The surface this binder covers on a bacterial DUF4160 domain-containing protein takes in one face of a helix, several stretches of strand and the loops around them. It mixes leucines and a tryptophan with charged side chains and exposed backbone.

Target sequence: MTTKERFRDKYRLELRERDHGPAHVHLVGGEIDVIIYLDSLLSEGTWPKGLRQEVLNWIEQHRTQLMEDWKQWHP

The binder is an antibody Fv, starting from these sequences: VH: QVQLVQSGAEVKKPGASVKVSCKASGYTSKFQFIEWVRQAPRQGLEWMGEILLGLNSTRLNQKFKDRVTMTRDTSTSTVYMELSSLRSEDTAVYYCAREEDEHQLEYWGQGTLVTVSS VL: DIVMTQTPLSLSVTPGQPASISCRSSQSLRLFPDDQVLYWYLHKPGQPPQLLIYEASNRASGVPDRFSGSGSGTDFTLKISRVEAEDVGVYYCMQGYQPPITFGGGTKVEIK

Co-folded model of the target and the binder:
Amino acid sequence: MTTKERFRDKYRLELRERDHGPAHVHLVGGEIDVIIYLDSLLSEGTWPKGLRQEVLNWIEQHRTQLMEDWKQWHP
Amino acid sequence: QVQLVQSGAEVKKPGASVKVSCKASGYTSKFQFIEWVRQAPRQGLEWMGEILLGLNSTRLNQKFKDRVTMTRDTSTSTVYMELSSLRSEDTAVYYCAREEDEHQLEYWGQGTLVTVSS
Amino acid sequence: DIVMTQTPLSLSVTPGQPASISCRSSQSLRLFPDDQVLYWYLHKPGQPPQLLIYEASNRASGVPDRFSGSGSGTDFTLKISRVEAEDVGVYYCMQGYQPPITFGGGTKVEIK
Repeated sequence: MTTKERFRDKYRLELRERDHGPAHVHLVGGEIDVIIYLDSLLSEGTWPKGLRQEVLNWIEQHRTQLMEDWKQWHP
Repeated sequence: QVQLVQSGAEVKKPGASVKVSCKASGYTSKFQFIEWVRQAPRQGLEWMGEILLGLNSTRLNQKFKDRVTMTRDTSTSTVYMELSSLRSEDTAVYYCAREEDEHQLEYWGQGTLVTVSS
Repeated sequence: DIVMTQTPLSLSVTPGQPASISCRSSQSLRLFPDDQVLYWYLHKPGQPPQLLIYEASNRASGVPDRFSGSGSGTDFTLKISRVEAEDVGVYYCMQGYQPPITFGGGTKVEIK
């Protein structure tokens, strides 16, 4: 897994090289694991309070690179 | 300052479709959901689904998945909920609401009464 | 799906007396570290639902301090310290923890 960004010092946005399915990243921290799909920006799992807008903005700004990184790991 | 204005009441026959509009005004973000919630007579509130306002991505309650379509028109800041194959039990007031923070539904439309009768 | 169970189904309350409404969820609504993703709404006839309480215990803007929420995990309570005529309506709890978003069955509060 590769950490792409950190939020609020305790959450990591990760791209996991062994995951399958539509291109996605994970926001993780403690027992939090939010799956965010890169194409739709829909998510699975429960978001930390007040964080979704910030994370989705970051993903949108880096979407091209995240998609290239996904393809590198999931040919 | 945030306002959600819905289309007017509709009367439909069983088997028809209805399309309810919800125009959002005021300050908005493309990453906010517009939620659709209904209430049938003498029934509780029931979530139907949601659409990201700036992205045409939807999440639908499985109960309605085959009958509901949600779309948007970004030029008018309007979302639509279309329910097909109407039945009498679909008679309800349909509300749109905007989430403010992880499904906190602070702003609601005025509601749209849809009556399904033969 | 998370099932939300409210009790009682209805309350008939003398004006000025307290009221208490229970909401139980079929699974924990605790979001790490301590957020409770539980909301209370008041639905008055002819109006859209009104948010009263967010995150189990925080009053929404403009909501009188006679309304209070408490609880954690799976058990939550809405209290009205002194019921007034304007408090009549149906109260709903709602979980925002995961889709599908679900509501309790409602508690009708009326003045006797």

Binder residues are labelled HC (heavy chain) or LC (light chain), and unlabelled residues belong to the target. Numbering is sequential along each chain. All structures and outcomes here come from computation, not from experiment.

The first variant has leucine in place of HC Ser29 and valine in place of LC Leu31, and its predicted affinity improves greatly over the start. In CDR-H1, the new leucine trades a hydrogen bond to Gln53 for packing against that residue. In CDR-L1, the old leucine lies against Ile32, Thr46, Trp47 and Pro48, whereas valine keeps only Thr46. The credit cannot be divided between the substitutions, and both pass into the running best.

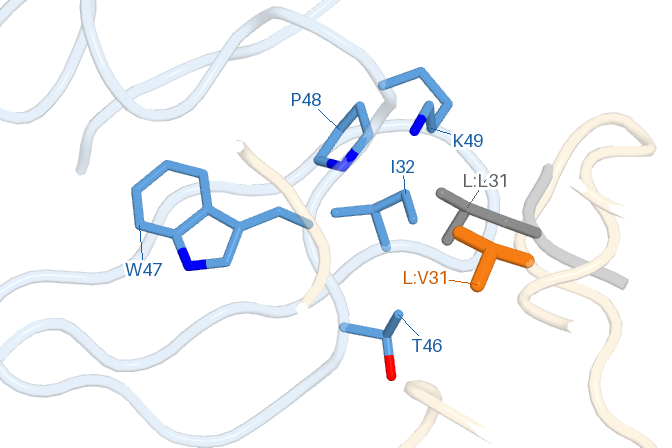
Valine (orange) in place of LC Leu31 (gray), with target residues Ile32, Thr46, Trp47, Pro48 and Lys49 in blue. Throughout, dashed lines are the polar contacts of just the one model drawn; the text goes by what most predictions agree on, which may be fewer bonds.

For the variant with leucine in place of HC Phe33 and serine in place of HC Asp101, the computed strength of binding persists. Leucine still rests on Arg52 but loses Leu42, and serine gives up a CDR-H3 hydrogen bond to the Gly50 backbone. Those lost contacts appear dispensable, though the two effects could offset each other. Neither substitution is kept.

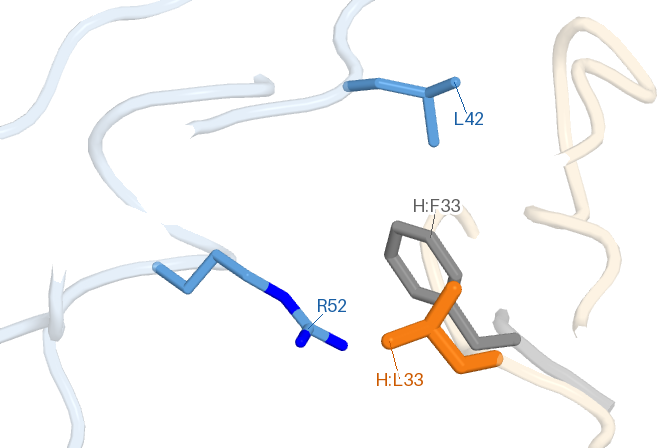
Leucine in place of HC Phe33, with target Leu42 and Arg52.

Threonine in place of LC Val37 gives a binder predicted to be on par with the running best. The valine only grazes Thr46, and the similarly shaped threonine makes no lasting contact. HC Leu52 also comes away from Leu41, at no evident cost. Valine stays.

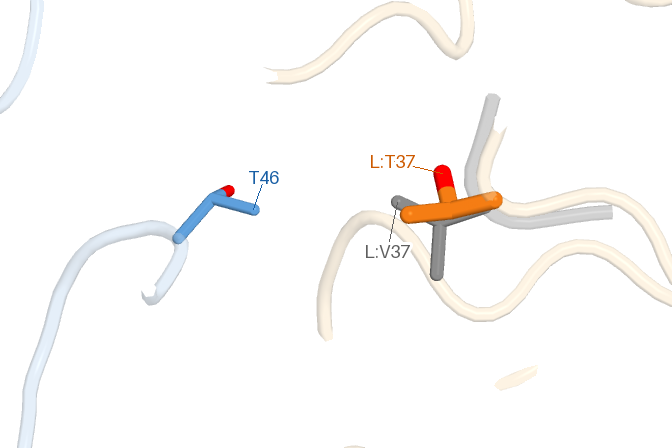
Threonine in place of LC Val37, with target Thr46.

Modelling estimates that valine in place of HC Gly54 boosts binding. Neither residue holds a steady contact with the target, so contacts do not explain the gain. Valine restricts the backbone more than glycine and might steady CDR-H2, but that is conjecture. It joins the running best.

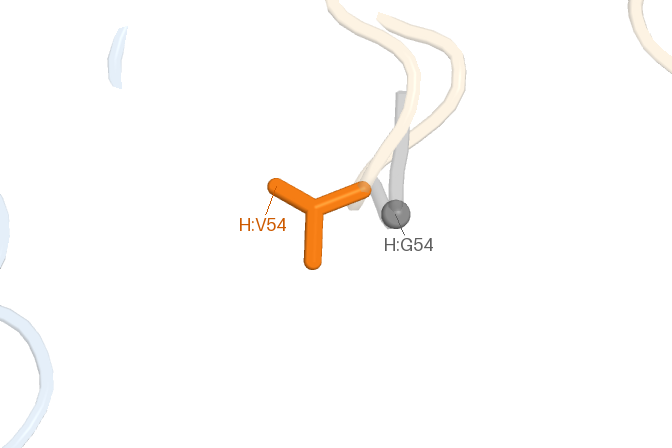
Valine in place of HC Gly54, with no target residue close enough to draw.

Asparagine in place of LC Arg30 roughly matches the running best in the predictions. The arginine forms a salt bridge with Glu31, in a target loop, which the shorter, neutral asparagine loses. The bridge seems to be worth little, as is common when water competes for both charges. Arginine remains.

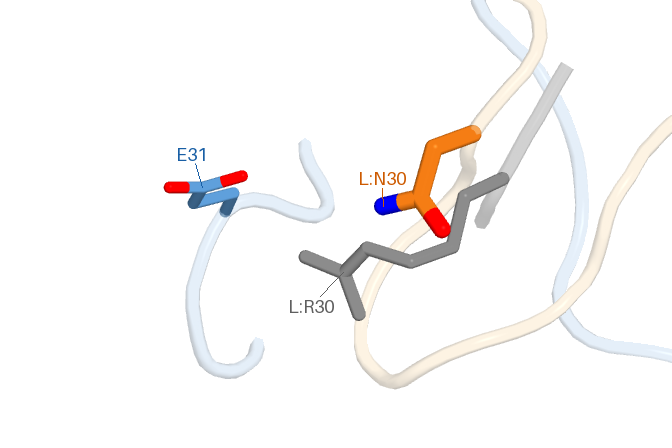
Asparagine in place of LC Arg30, with target Glu31.

With leucine in place of HC Ser57, predicted affinity falls far below the running best. This CDR-H2 serine fits against Ser40 and Leu42 and hydrogen-bonds to the Ser40 backbone. Leucine keeps the packing but has no hydroxyl for the bond. HC Phe33, HC Leu52 and HC Leu55 also lose contacts along Ser40 to Leu42, so its bulk may displace its neighbours. Contacts gained elsewhere, including a salt bridge from HC Glu102 to Arg52, do not compensate, and serine stays.

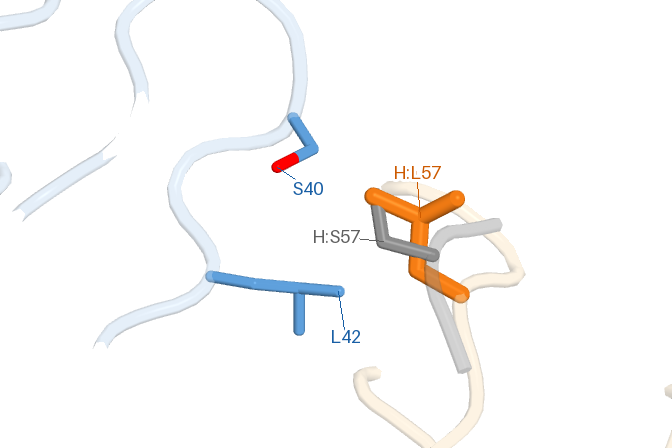
Leucine in place of HC Ser57, with target Ser40 and Leu42.

For the variant with glutamate in place of HC Lys30, the modelled strength of binding shrinks sharply. Lysine holds the target helix through a hydrogen bond to Asn57 and a salt bridge with Glu60. Glutamate loses both and merely brushes Gln53 and Asn57, plausibly because Glu60 repels it. Packing of HC Phe31 on Gln53 and of HC Glu102 on Arg52 also disappears. Lysine is retained.

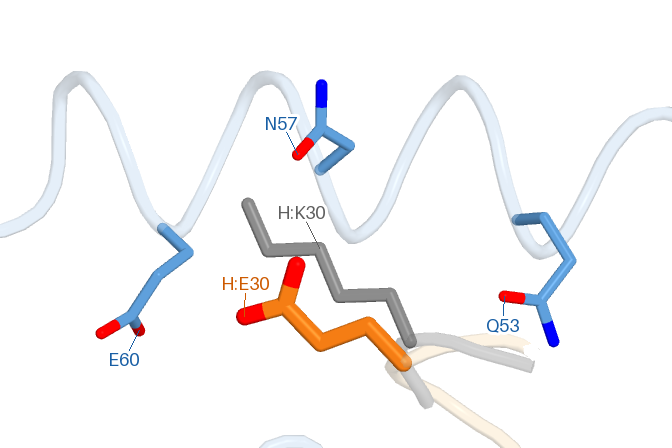
Glutamate in place of HC Lys30, with target Gln53, Asn57 and Glu60.

Aspartate in place of HC Ser57, together with histidine in place of LC Arg30, is expected to make a much poorer binder. Aspartate keeps Leu42 but loses both the packing and the hydrogen bond at Ser40, while histidine only skims Glu31. Other contacts shift in both directions. The earlier single substitutions point to HC position 57 as the likelier cause, although this pair cannot prove it. Neither is kept.

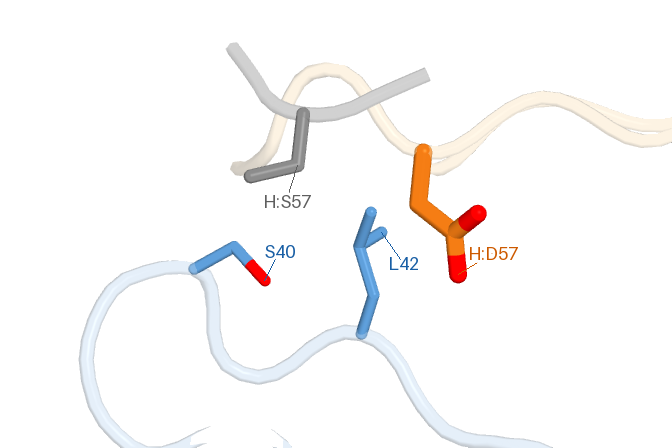
Aspartate in place of HC Ser57, with target Ser40 and Leu42.

Modelling estimates that glutamine in place of LC Arg30 leaves binding essentially unchanged. The Glu31 salt bridge goes, as does the contact of LC Phe32 with Gly30, which again suggests that this target loop contributes little. The running best stands.

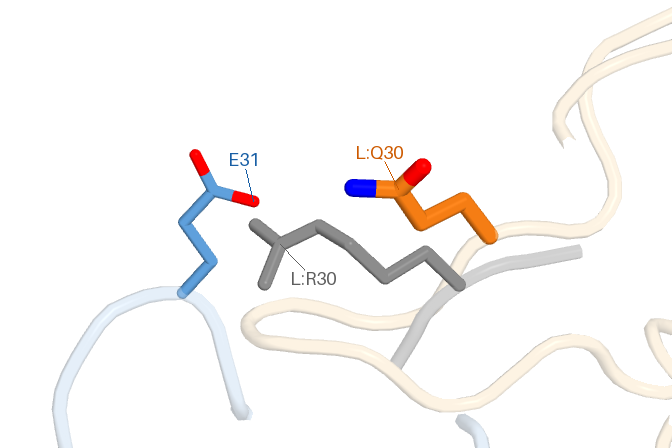
Glutamine in place of LC Arg30, with target Glu31.

Phenylalanine in place of LC Val31 underperforms the running best in the predictions. The ring reaches Ile32 and Trp47 as well as Thr46, much as the starting leucine does, while LC Phe32 leaves Gly30 and HC Leu52 leaves Leu41. Touching more residues need not mean fitting better, and a large side chain may crowd this spot. Valine stays.

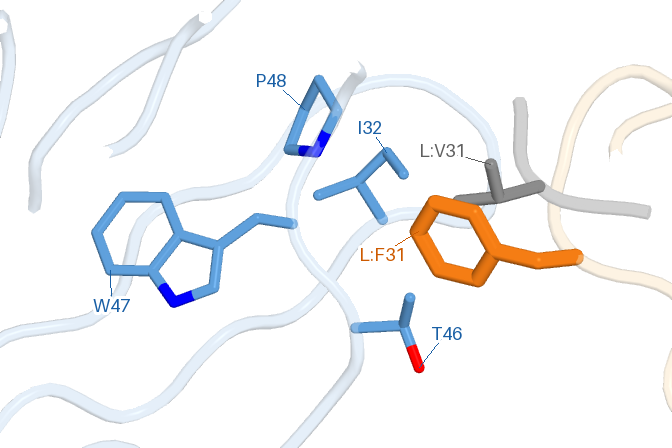
Phenylalanine in place of LC Val31, with target Ile32, Thr46, Trp47 and Pro48.

With aspartate in place of LC Arg30, predicted affinity holds at about the same level. The bridge to Glu31 is lost and nothing replaces it. Even charge reversal is tolerated here, unlike at HC Lys30, so two salt bridges can apparently differ widely in value. The substitution is not carried forward.

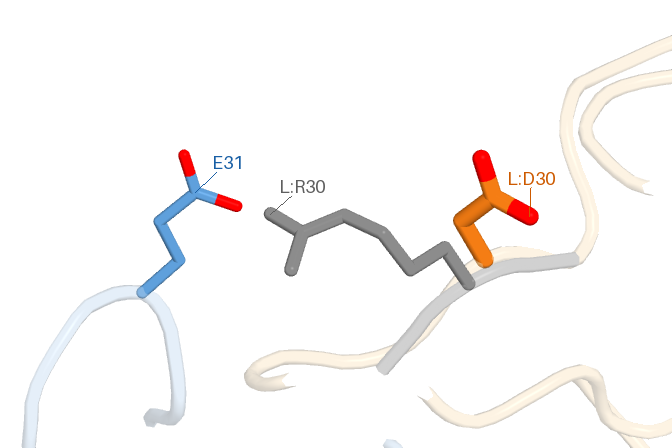
Aspartate in place of LC Arg30, with target Glu31.

For the variant with tryptophan in place of LC Tyr39, the computed strength of binding stays level. Tyrosine hydrogen-bonds to Lys49, whereas tryptophan has no stable target contact. The bond may be expendable because LC Glu55 also pairs with that lysine. Tyrosine remains.

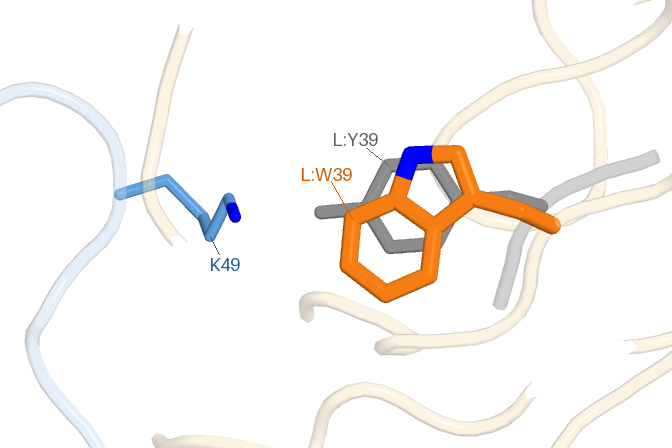
Tryptophan in place of LC Tyr39, with target Lys49.

Glycine in place of HC Asn56 is predicted to give a better binder than the running best. Neither residue steadily touches the target, and HC Phe33 loses Leu42 while HC Leu52 loses Leu41, so the contacts offer no explanation. Glycine may let CDR-H2 turn with less strain. It is carried forward.

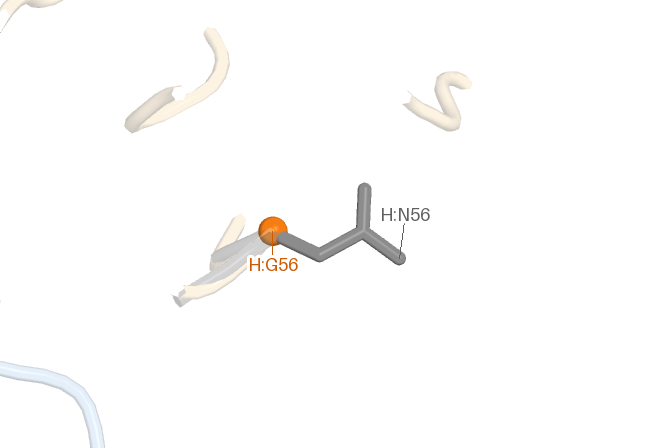
Glycine in place of HC Asn56, with no target residue close enough to draw.

Modelling estimates that asparagine in place of HC Phe31 diminishes binding. Phenylalanine spreads across Leu41 and the helix residues Gln53, Leu56, Asn57 and Glu60, and its backbone hydrogen-bonds to Gln53. Asparagine manages only packing on Leu56 and a hydrogen bond to Asn57. Some contacts form elsewhere, but HC Lys30 loses Asn57 and LC Glu55 loses its bridge to Lys49. A small polar group probably cannot replace the ring's broad nonpolar surface, and phenylalanine stays.

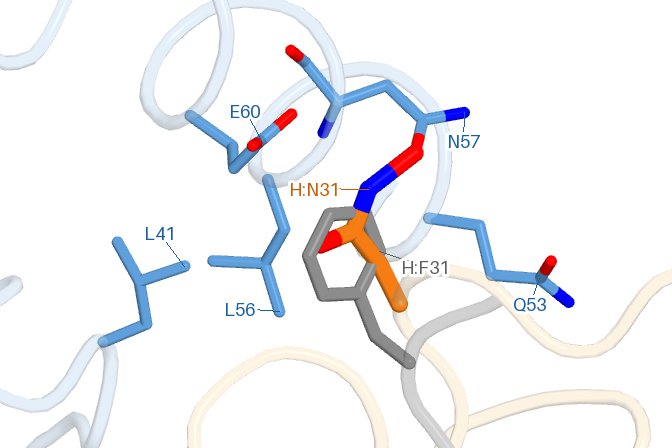
Asparagine in place of HC Phe31, with target Leu41, Gln53, Leu56, Asn57 and Glu60.

Asparagine in place of HC Phe33, combined with lysine in place of LC Tyr97, underperforms the running best by a wide predicted margin. Asparagine scarcely reaches Arg52, on which the ring rests. In CDR-L3, lysine keeps the hydrogen bond from its own backbone to Thr46 and adds packing there. Lost cover over Arg52 is a plausible cause, since the tolerated leucine at HC position 33 preserves it, but the lysine could also be responsible. Neither is kept.

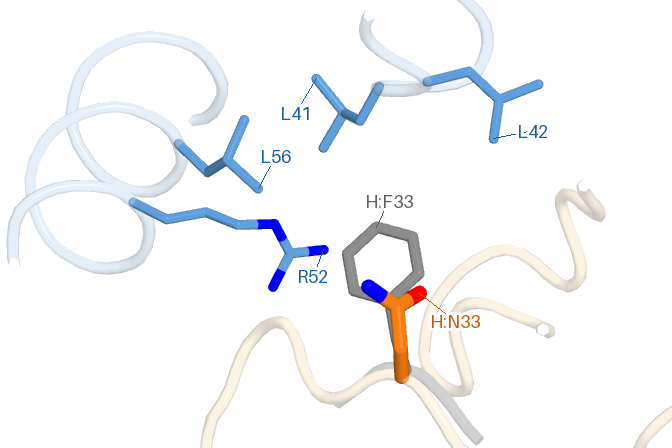
Asparagine in place of HC Phe33, with target Leu41, Leu42, Arg52 and Leu56.

The best design overall carries HC Leu29, HC Val54, HC Gly56 and LC Val31. It is predicted to bind far better than the start, and its interface is modelled with confidence.

Final sequences: VH: QVQLVQSGAEVKKPGASVKVSCKASGYTLKFQFIEWVRQAPRQGLEWMGEILLVLGSTRLNQKFKDRVTMTRDTSTSTVYMELSSLRSEDTAVYYCAREEDEHQLEYWGQGTLVTVSS VL: DIVMTQTPLSLSVTPGQPASISCRSSQSLRVFPDDQVLYWYLHKPGQPPQLLIYEASNRASGVPDRFSGSGSGTDFTLKISRVEAEDVGVYYCMQGYQPPITFGGGTKVEIK

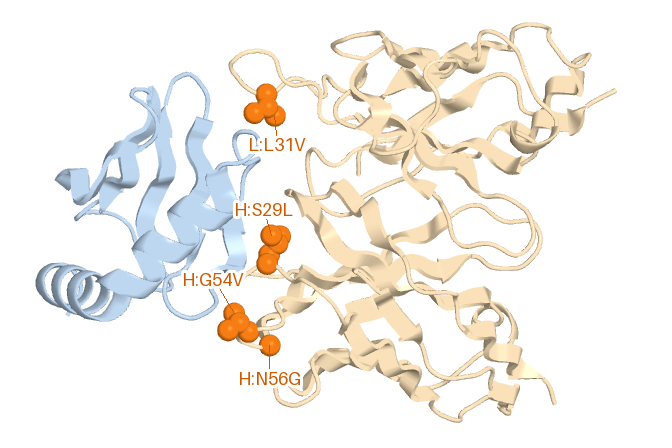
The whole final complex, with the target pale blue, the binder pale orange and the side chains that differ from the start as orange spheres.

Against this target, the predictions favor an interface led by the heavy chain. It calls for a broad aromatic ring at HC position 31 against the helix, a positive charge at HC position 30 facing Glu60, and a small hydrogen-bond donor at HC position 57 for the Ser40 backbone. HC position 33 probably needs a nonpolar side chain large enough to cover Arg52. Leucine at HC position 29 and valine at LC position 31 are favored as a pair, while HC Val54 and HC Gly56 each help without steady target contact.

LC position 30 accepts varied polar side chains, and the hydrogen bond from LC Tyr39 appears optional. The predictions argue against a negative charge beside Glu60, a small polar residue at HC position 31, a bulky ring at LC position 31, and replacements of HC Ser57 that give up its bond to the target backbone.